# A nanobody against a LytTR family regulator, one step at a time

A lone tryptophan, the only one in its chain, sits on a helix near the end of a LytTR family transcriptional regulator from Chitinophagaceae. Together with nearby valine, lysine and histidine residues and a pair of glutamates on another helix, it forms the site that a 115-residue nanobody is designed to recognize. Every structure and every effect on binding described here comes from computation, and none has been measured.

The target, possibly a single domain of the full protein: MIEYVENLKKHTRILVQKGIETLALKLEDVVLFYTQNRVVFVLDKEDHRYIYNKSLSELEEELDPHEFFRVNRQYILHIDAIKSFKPYERGKLQIRLNVENNSHTIVVSQHTAPVFKKWICTA

The starting nanobody: QVQLQESGGGLVQAGGSLRLSCAVSGITSGIDIMYWYRQAPGKQRELVAIITRGGFTVYADSAKGRFTISRDNTKNTVYLQMDNLKPEDTAVYYCNALRDGDSYWGQGTQVTVSS

Backbone model:
Amino acid sequence: MIEYVENLKKHTRILVQKGIETLALKLEDVVLFYTQNRVVFVLDKEDHRYIYNKSLSELEEELDPHEFFRVNRQYILHIDAIKSFKPYERGKLQIRLNVENNSHTIVVSQHTAPVFKKWICTA
Amino acid sequence: QVQLQESGGGLVQAGGSLRLSCAVSGITSGIDIMYWYRQAPGKQRELVAIITRGGFTVYADSAKGRFTISRDNTKNTVYLQMDNLKPEDTAVYYCNALRDGDSYWGQGTQVTVSS
């Protein structure tokens, strides 16, 4: 039996900070969320960076799991942001993003790699 | 120290239902991915279901349509609802948790399905 989980609220935007301003950023424009120095940042398709006021764990629970995946402690990726991935060290994966100036090194752990592969194929 | 405790196993007649629970304690940051496995006598342990913190689920073919994995992140507890049970579902069921690259196992709970 498939459990029917009705999505009581499907978010199309999130509130993010840019300086003193709060903006409603479309989730379809998000490339990734990442944490650095205990701050959560949001990167959009135009390489703009914003601050988000919740943890990645809280954000993970609110996002559509078919569009976003938490690949490690530091990163949540939008599925369309993933260009490719390759084997990396013992059982890990290294992700290549759909961005021109990528400064992010994104590694999927050995234990997460199988779930990530399933997610890519079924999301 | 992280501890996993399964409960909810027991003896049930074929066609019946059971709900397994796995409570996780000894952590502060929650669990990334939760799994259910099972092992029948004389067989290798097999995956039954997976759930991520965000709610993405994966089921083994043997579980699809009959079993449902869910989790309550506020309680750090994962559940396995098992419906329309069959004698071949008889096994020890184990929960497994992944946190920050480390894997933790429970002691298992026996499920016995009689015909």

Residues are numbered sequentially along each chain, without an antibody numbering scheme. In the starting model, the nanobody's CDR2 loop supplies much of the interface. Its R53 lies against target S57, E60 and E61 and forms a salt bridge with E60, although the positive target R70 is also close. The backbone of G54 hydrogen bonds to target E60, F56 rests on target K118 and W119, and V58 also meets K118.

Target V115 is covered by the nanobody's I33, from CDR1, and I50, from CDR2. In CDR3, L98 leans on target H111, while framework residue N73 hydrogen bonds to target E61.

All mutations are in the nanobody. Each step is made on, and compared with, the baseline, meaning the best design up to that point.

## 1. F56I+D100W

With F56I+D100W, predicted binding is far weaker, and the starting design remains the baseline. F56 in CDR2 had laid its ring against target K118 and W119, whereas D100 in CDR3 only grazed target R73. The variant cannot be placed on the target with confidence. Isoleucine may be a poor substitute for a flat aromatic face, or tryptophan may be too bulky at 100, and the pair does not tell us which.

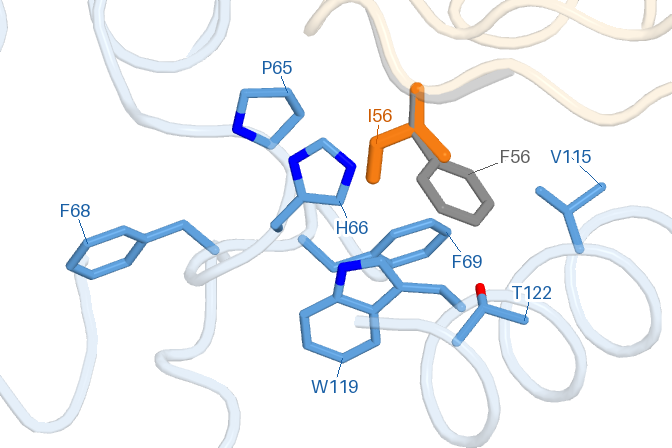
F56I is shown near target V115 and W119 with the variant laid onto the earlier pose, the old side chain in gray, the new one in orange and target residues in blue. The close-ups each come from a single predicted structure, whose polar contacts are dashed; the description keeps to bonds found in a majority of the models.

## 2. D100A

D100A ranks about the same as the baseline and is not kept. Aspartate and alanine both make only glancing contact with target R73. Opposite charges might look like a useful pairing, but in this design the carboxylate appears to contribute little.

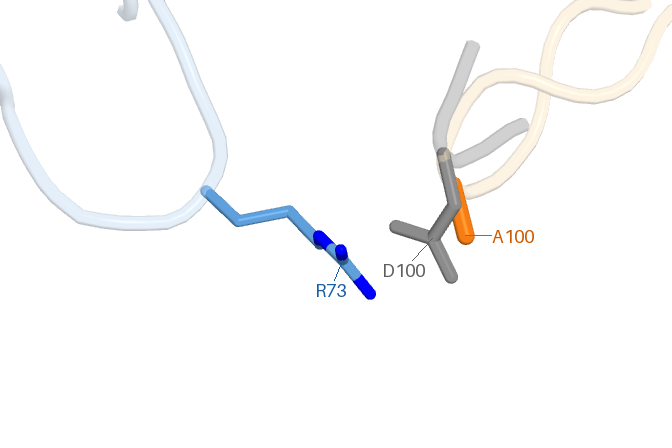
D100A is shown beside target R73.

## 3. I33A

By the score, I33A is far inferior, and it is discarded. The CDR1 isoleucine sat against target V115, one nonpolar side chain shielding another from water. Alanine leaves only a methyl group, and no reliable pose emerges. The likely cost is the loss of that close hydrophobic fit.

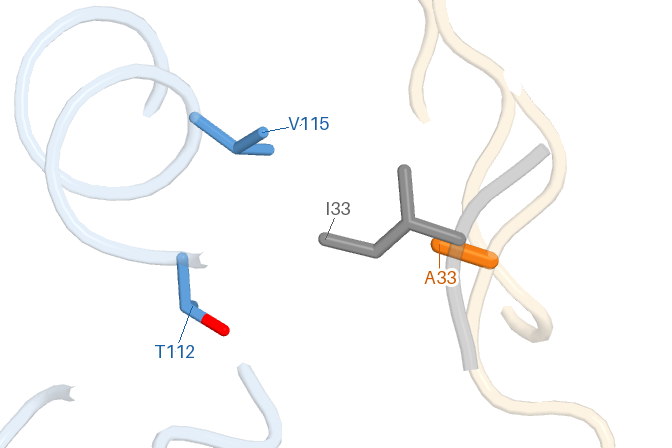
I33A is shown with target T112 and V115.

## 4. G55R

G55R is expected to help, and it enters the baseline. The CDR2 glycine brushed target P65, and the arginine instead brushes target E61. A positive charge near the acidic E60 and E61 is chemically reasonable, but no salt bridge appears, and so light a contact does not fully explain the gain.

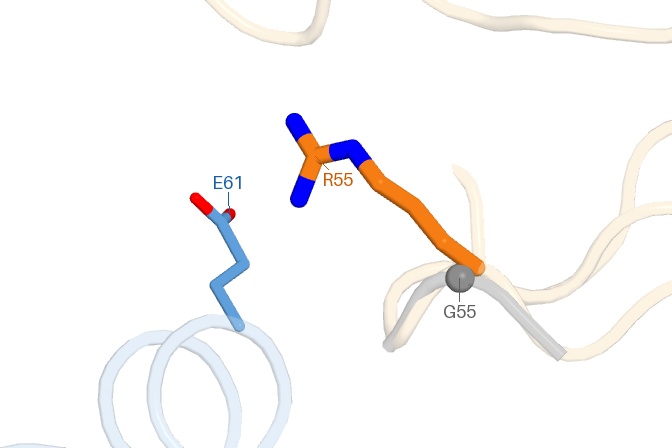
G55R is shown next to target E61.

## 5. T52I+D100Q

The pair T52I+D100Q ranks far worse and is dropped. T52 in CDR2 lay at the fringe of target E60, F69 and V115. In the current baseline, D100 has closed in on target R73 and forms a salt bridge with it.

The variant has no trustworthy pose. Glutamine cannot keep the charge pair, and isoleucine replaces a hydroxyl with extra nonpolar bulk, so either could be responsible. The neutral result for D100A casts some suspicion on T52I, but it came from an earlier baseline without that salt bridge.

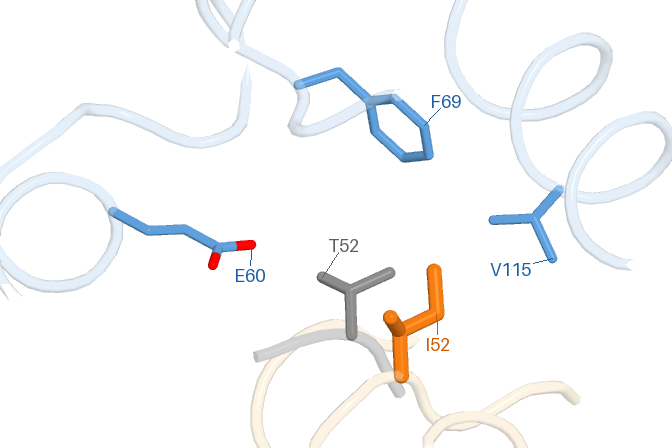
T52I is shown among target E60, F69 and V115.

## 6. I33V

Predicted binding becomes far weaker with I33V, so isoleucine stays. In this baseline I33 touches target T112 and V115 only lightly, and valine, one carbon shorter, holds no consistent contact with the target. Taken with I33A, this suggests that reach matters here, and that a light contact can still be an important one.

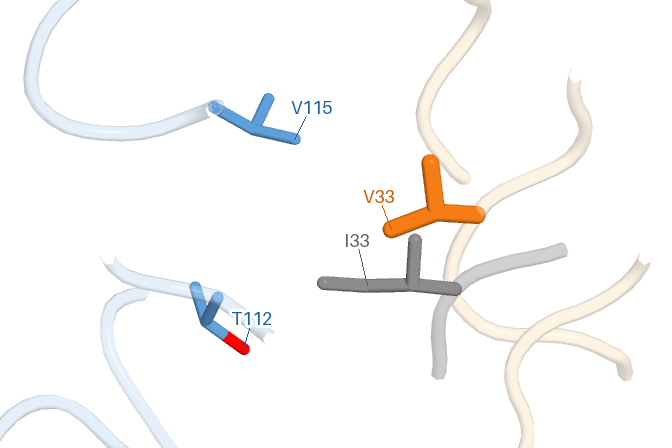
I33V is shown opposite target T112 and V115.

## 7. G54N

G54N leaves the ranking essentially unchanged, and glycine is retained. G54 in CDR2 only skimmed target E60 and P65. Asparagine presses against both and hydrogen bonds to the backbone of target L63 and F68. Those additions may simply repay the cost of stripping water from an amide and giving up glycine's backbone freedom.

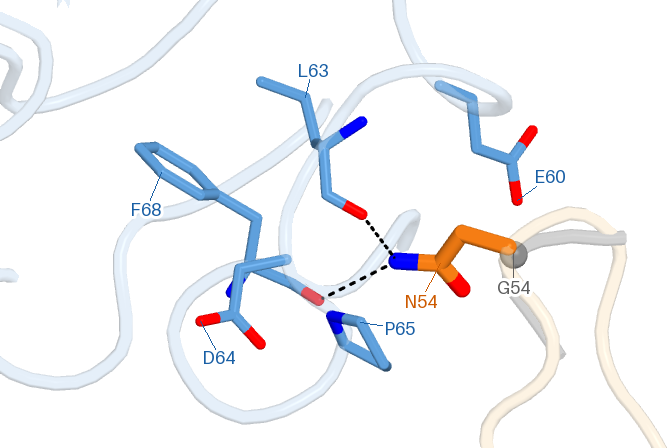
G54N is shown with target E60, L63, P65 and F68.

## 8. L98Y

The score barely distinguishes L98Y from the baseline, which stays as it is. Tyrosine at this CDR3 position rests on target H111, just as leucine did. The histidine seems to accept either an aliphatic or an aromatic partner, with no evident reward for the larger ring.

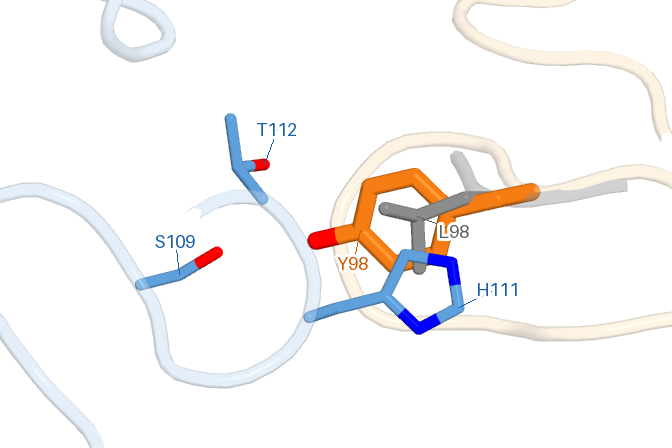
L98Y is shown near target S109, H111 and T112.

## 9. G54S

G54S is expected to hurt and is set aside. Like asparagine, serine sits more closely against target E60 and P65 than glycine does, but it lacks asparagine's hydrogen bonds to the target backbone. One reading is that a side chain at 54 carries a cost, which asparagine recovers and serine does not.

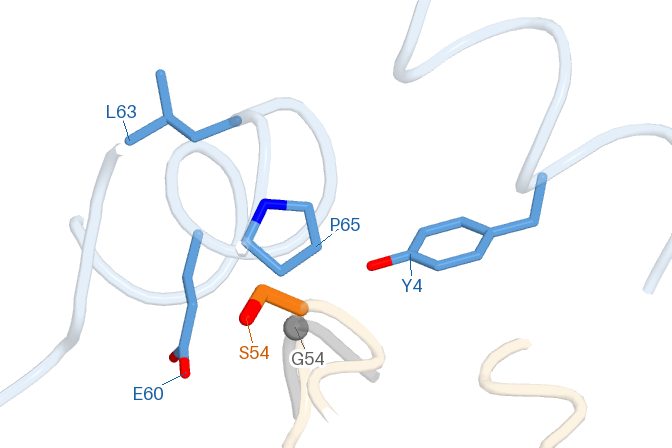
G54S is shown with target E60, L63 and P65.

## 10. R53Y

R53Y ranks far below the baseline and is not carried forward. The CDR2 arginine stretched across target S57, E60 and E61, pairing its charge with E60. Tyrosine offers size and a hydroxyl but no positive charge, and the modelled complex loses any dependable arrangement. Removing the possible repulsion from target R70 evidently does not compensate.

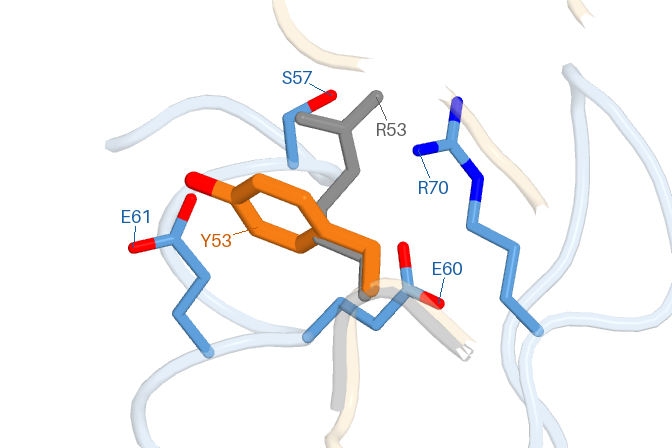
R53Y is shown by target S57, E60, E61 and R70, with the variant laid onto the earlier pose.

## 11. R53T

With R53T, predicted binding is again far weaker, and arginine remains. Threonine is short and neutral, so it can neither span target S57, E60 and E61 in the same way nor form the salt bridge. No convincing pose is found. Since length and charge go together here, this mutation alone cannot separate their roles.

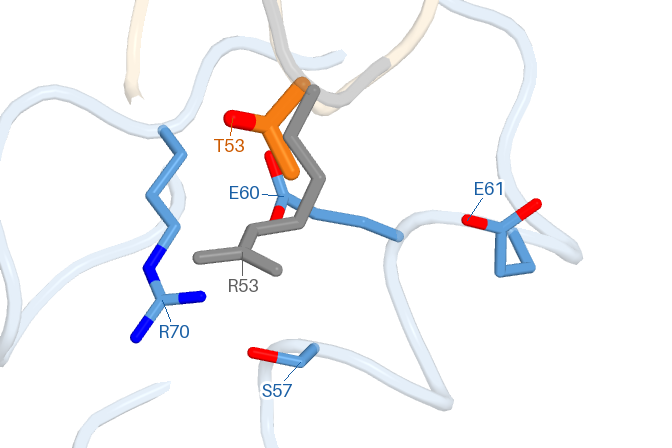
R53T is shown facing target S57, E60, E61 and R70.

## 12. R53Q

R53Q is far inferior by the score and is also rejected. Glutamine preserves some of arginine's length and can donate hydrogen bonds, yet the nanobody's placement is still uncertain. The simplest inference is that this acidic patch calls for the charge pair with target E60, and that polarity alone is insufficient.

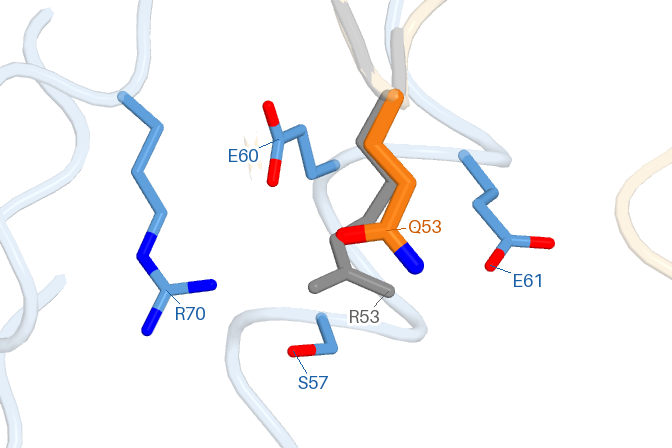
R53Q is shown near target S57, E60, E61 and R70, with the variant laid onto the earlier pose.

## 13. G54R+D102R

Together, G54R+D102R are expected to hurt greatly, and neither is kept. G54 lay just within reach of target E60 and P65, while D102 in CDR3 had no lasting contact with the target. The variant yields no credible pose. Arginine may be too large for position 54 despite the nearby glutamates, though the charge reversal at 102 could also be to blame.

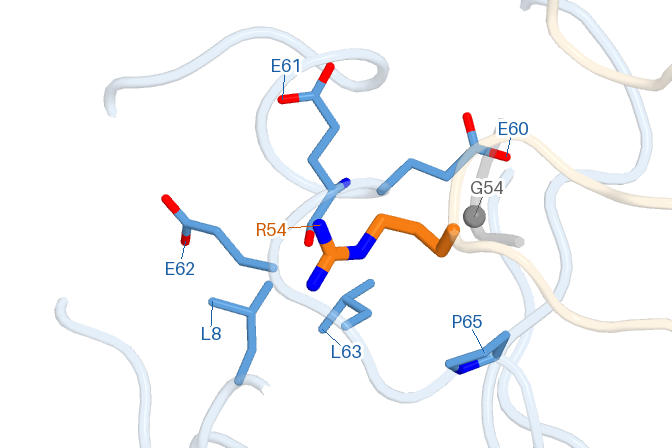
G54R is shown among target E60, E61, E62 and P65.

## 14. I33Y+F56G

The ranking falls a long way with I33Y+F56G, leaving the baseline in place. I33 lightly met target T112 and V115, and F56 covered target V115, K118 and W119. Glycine removes that cover entirely, while tyrosine brings a large ring to a position already sensitive to small changes. Either could explain why no dependable pose remains.

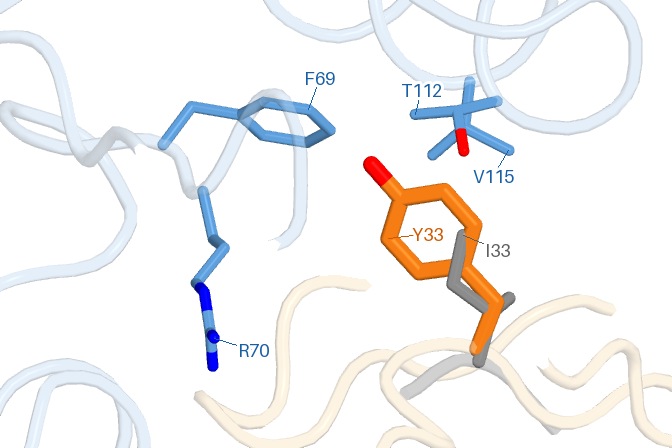
I33Y is shown near target F69, T112 and V115, with the variant laid onto the earlier pose.

## 15. I33L+G101L

I33L+G101L ranks worse and is not adopted. Where isoleucine grazed target T112 and V115, leucine at 33 grazes H111 and T112. In CDR3, leucine at 101 touches target H111 as faintly as glycine did, and the nanobody as a whole shifts. Leucine's different branching may fit V115 less well, but the effect of G101L cannot be separated from it.

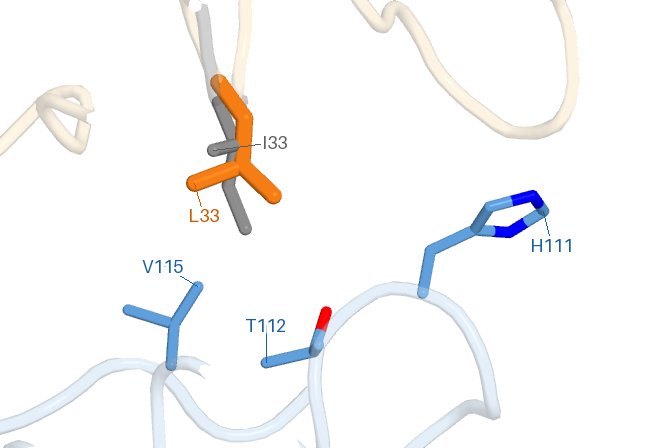
I33L is shown with target H111, T112 and V115.

## 16. Y35N

Y35N makes predicted binding stronger, and it joins G55R in the baseline. The CDR1 tyrosine hydrogen bonded to the backbone of target H111, whereas asparagine has no persistent target contact.

The rest of the interface adjusts. The nanobody's I50 gains contact with target K118, and its S103 with target H111, while F56 leaves target V115 and K118 and meets H66. Perhaps removing the bulky ring lets the surfaces settle together more favorably, outweighing the lost hydrogen bond.

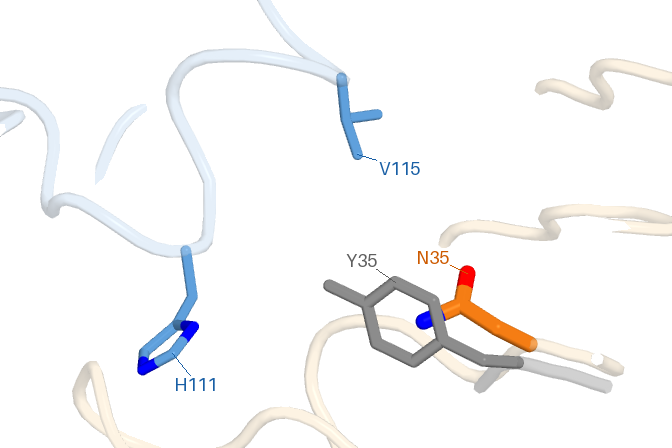
Y35N is shown beside target H111 and V115.

## 17. S29F+G54V

By the score, S29F+G54V is far inferior, so both are abandoned. S29 in CDR1 had no regular contact with the target, and G54 skimmed target E60, E61 and P65. The variant cannot be positioned reliably. Valine branches close to the backbone and cannot supply asparagine's side-chain hydrogen bonds, which fits the earlier pattern at 54, but S29F may contribute too.

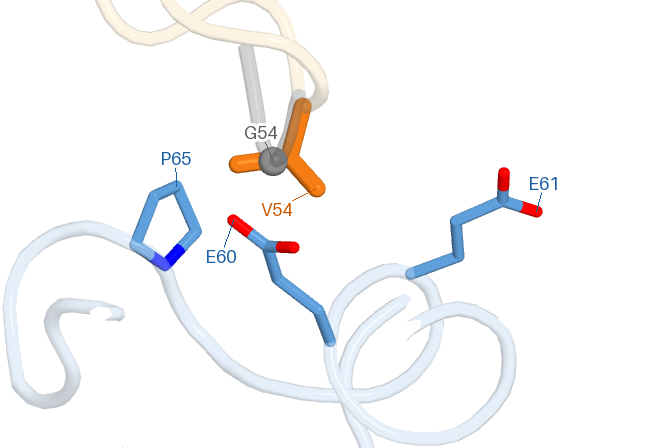
G54V is shown with target E60, E61 and P65.

## 18. R53L

Predicted binding is far weaker with R53L, and the baseline holds. Leucine can mimic part of the hydrocarbon stem that arginine lays along target S57, E60 and E61, but it offers nothing to the charge of E60. As with tyrosine, threonine and glutamine, no well-defined pose results, which strengthens the case for the salt bridge.

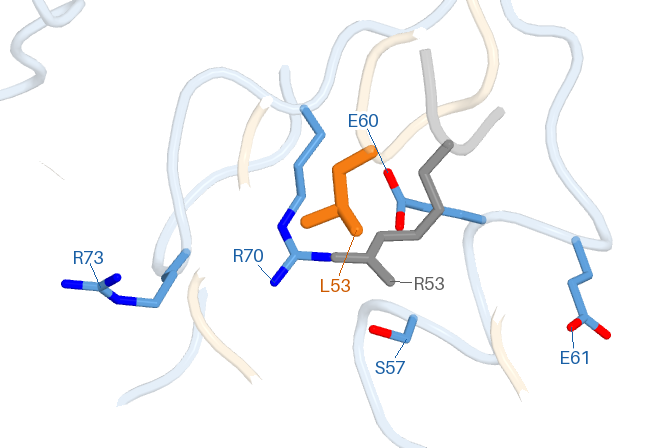
R53L is shown with target S57, E60, E61, R70 and R73.

## 19. T57I+L98V

T57I+L98V ranks better and becomes the baseline. Neither threonine nor isoleucine at 57 in CDR2 keeps a contact with the target, and valine at 98 rests on target H111 as leucine did. Elsewhere, the nanobody's I33 now sits firmly against target T112, and F56 returns to target K118. A small change in loop shape or seating could be the cause, but neither mutation can be credited alone.

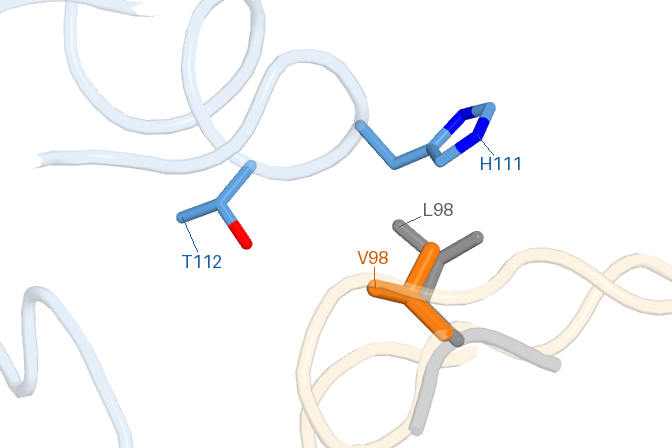
L98V is shown near target H111 and T112.

## The resulting design

The best design overall carries Y35N+G55R+T57I+L98V. It ranks far better than the starting nanobody, and its interface is predicted with confidence.

Its sequence: QVQLQESGGGLVQAGGSLRLSCAVSGITSGIDIMNWYRQAPGKQRELVAIITRGRFIVYADSAKGRFTISRDNTKNTVYLQMDNLKPEDTAVYYCNAVRDGDSYWGQGTQVTVSS

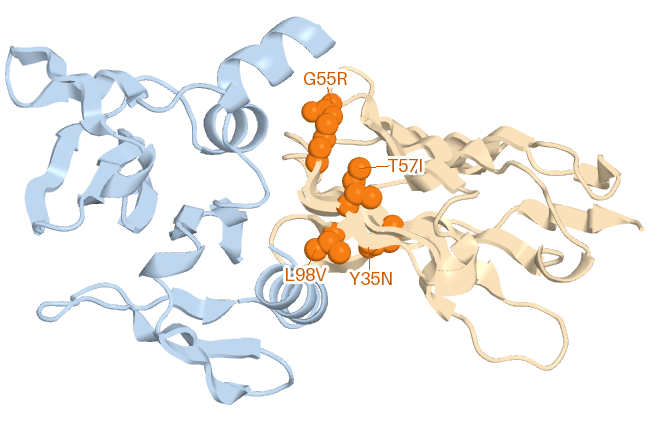
The whole final complex is shown with the target in pale blue, the nanobody in pale orange and the side chains that differ from the start as orange spheres.

## What this target wants from a binder

At the acidic helix, the predictions favor arginine at nanobody position 53, lying across target S57, E60 and E61 and forming a salt bridge with E60. Every neutral replacement tried ranks far worse. Framework N73 adds a hydrogen bond to target E61, and arginine is preferred to glycine at 55. Position 54 is best left as glycine, whose backbone hydrogen bonds to target K9 in the final model. Asparagine is tolerated there, serine is disfavored, and valine and arginine appear only in pairs that rank poorly.

Along the helix bearing the tryptophan, the models favor nonpolar side chains of well-matched shape. The nanobody's I33 meets target T112 and V115, I50 meets V115 and K118, V58 meets K118, and F56 covers K118 and W119. Shortening I33 is to be avoided. Keeping the ring at 56 is prudent, although it is never changed on its own.

Around target H111, the predictions allow more freedom. Leucine, tyrosine and valine at nanobody position 98 all make the contact, S103 joins in, and asparagine is favored over tyrosine at 35. The nanobody's D100 rests on target R73, with no demonstrated need for its charge. Overall, the predictions favor preserving R53 and the hydrophobic contacts while adjusting the residues around them.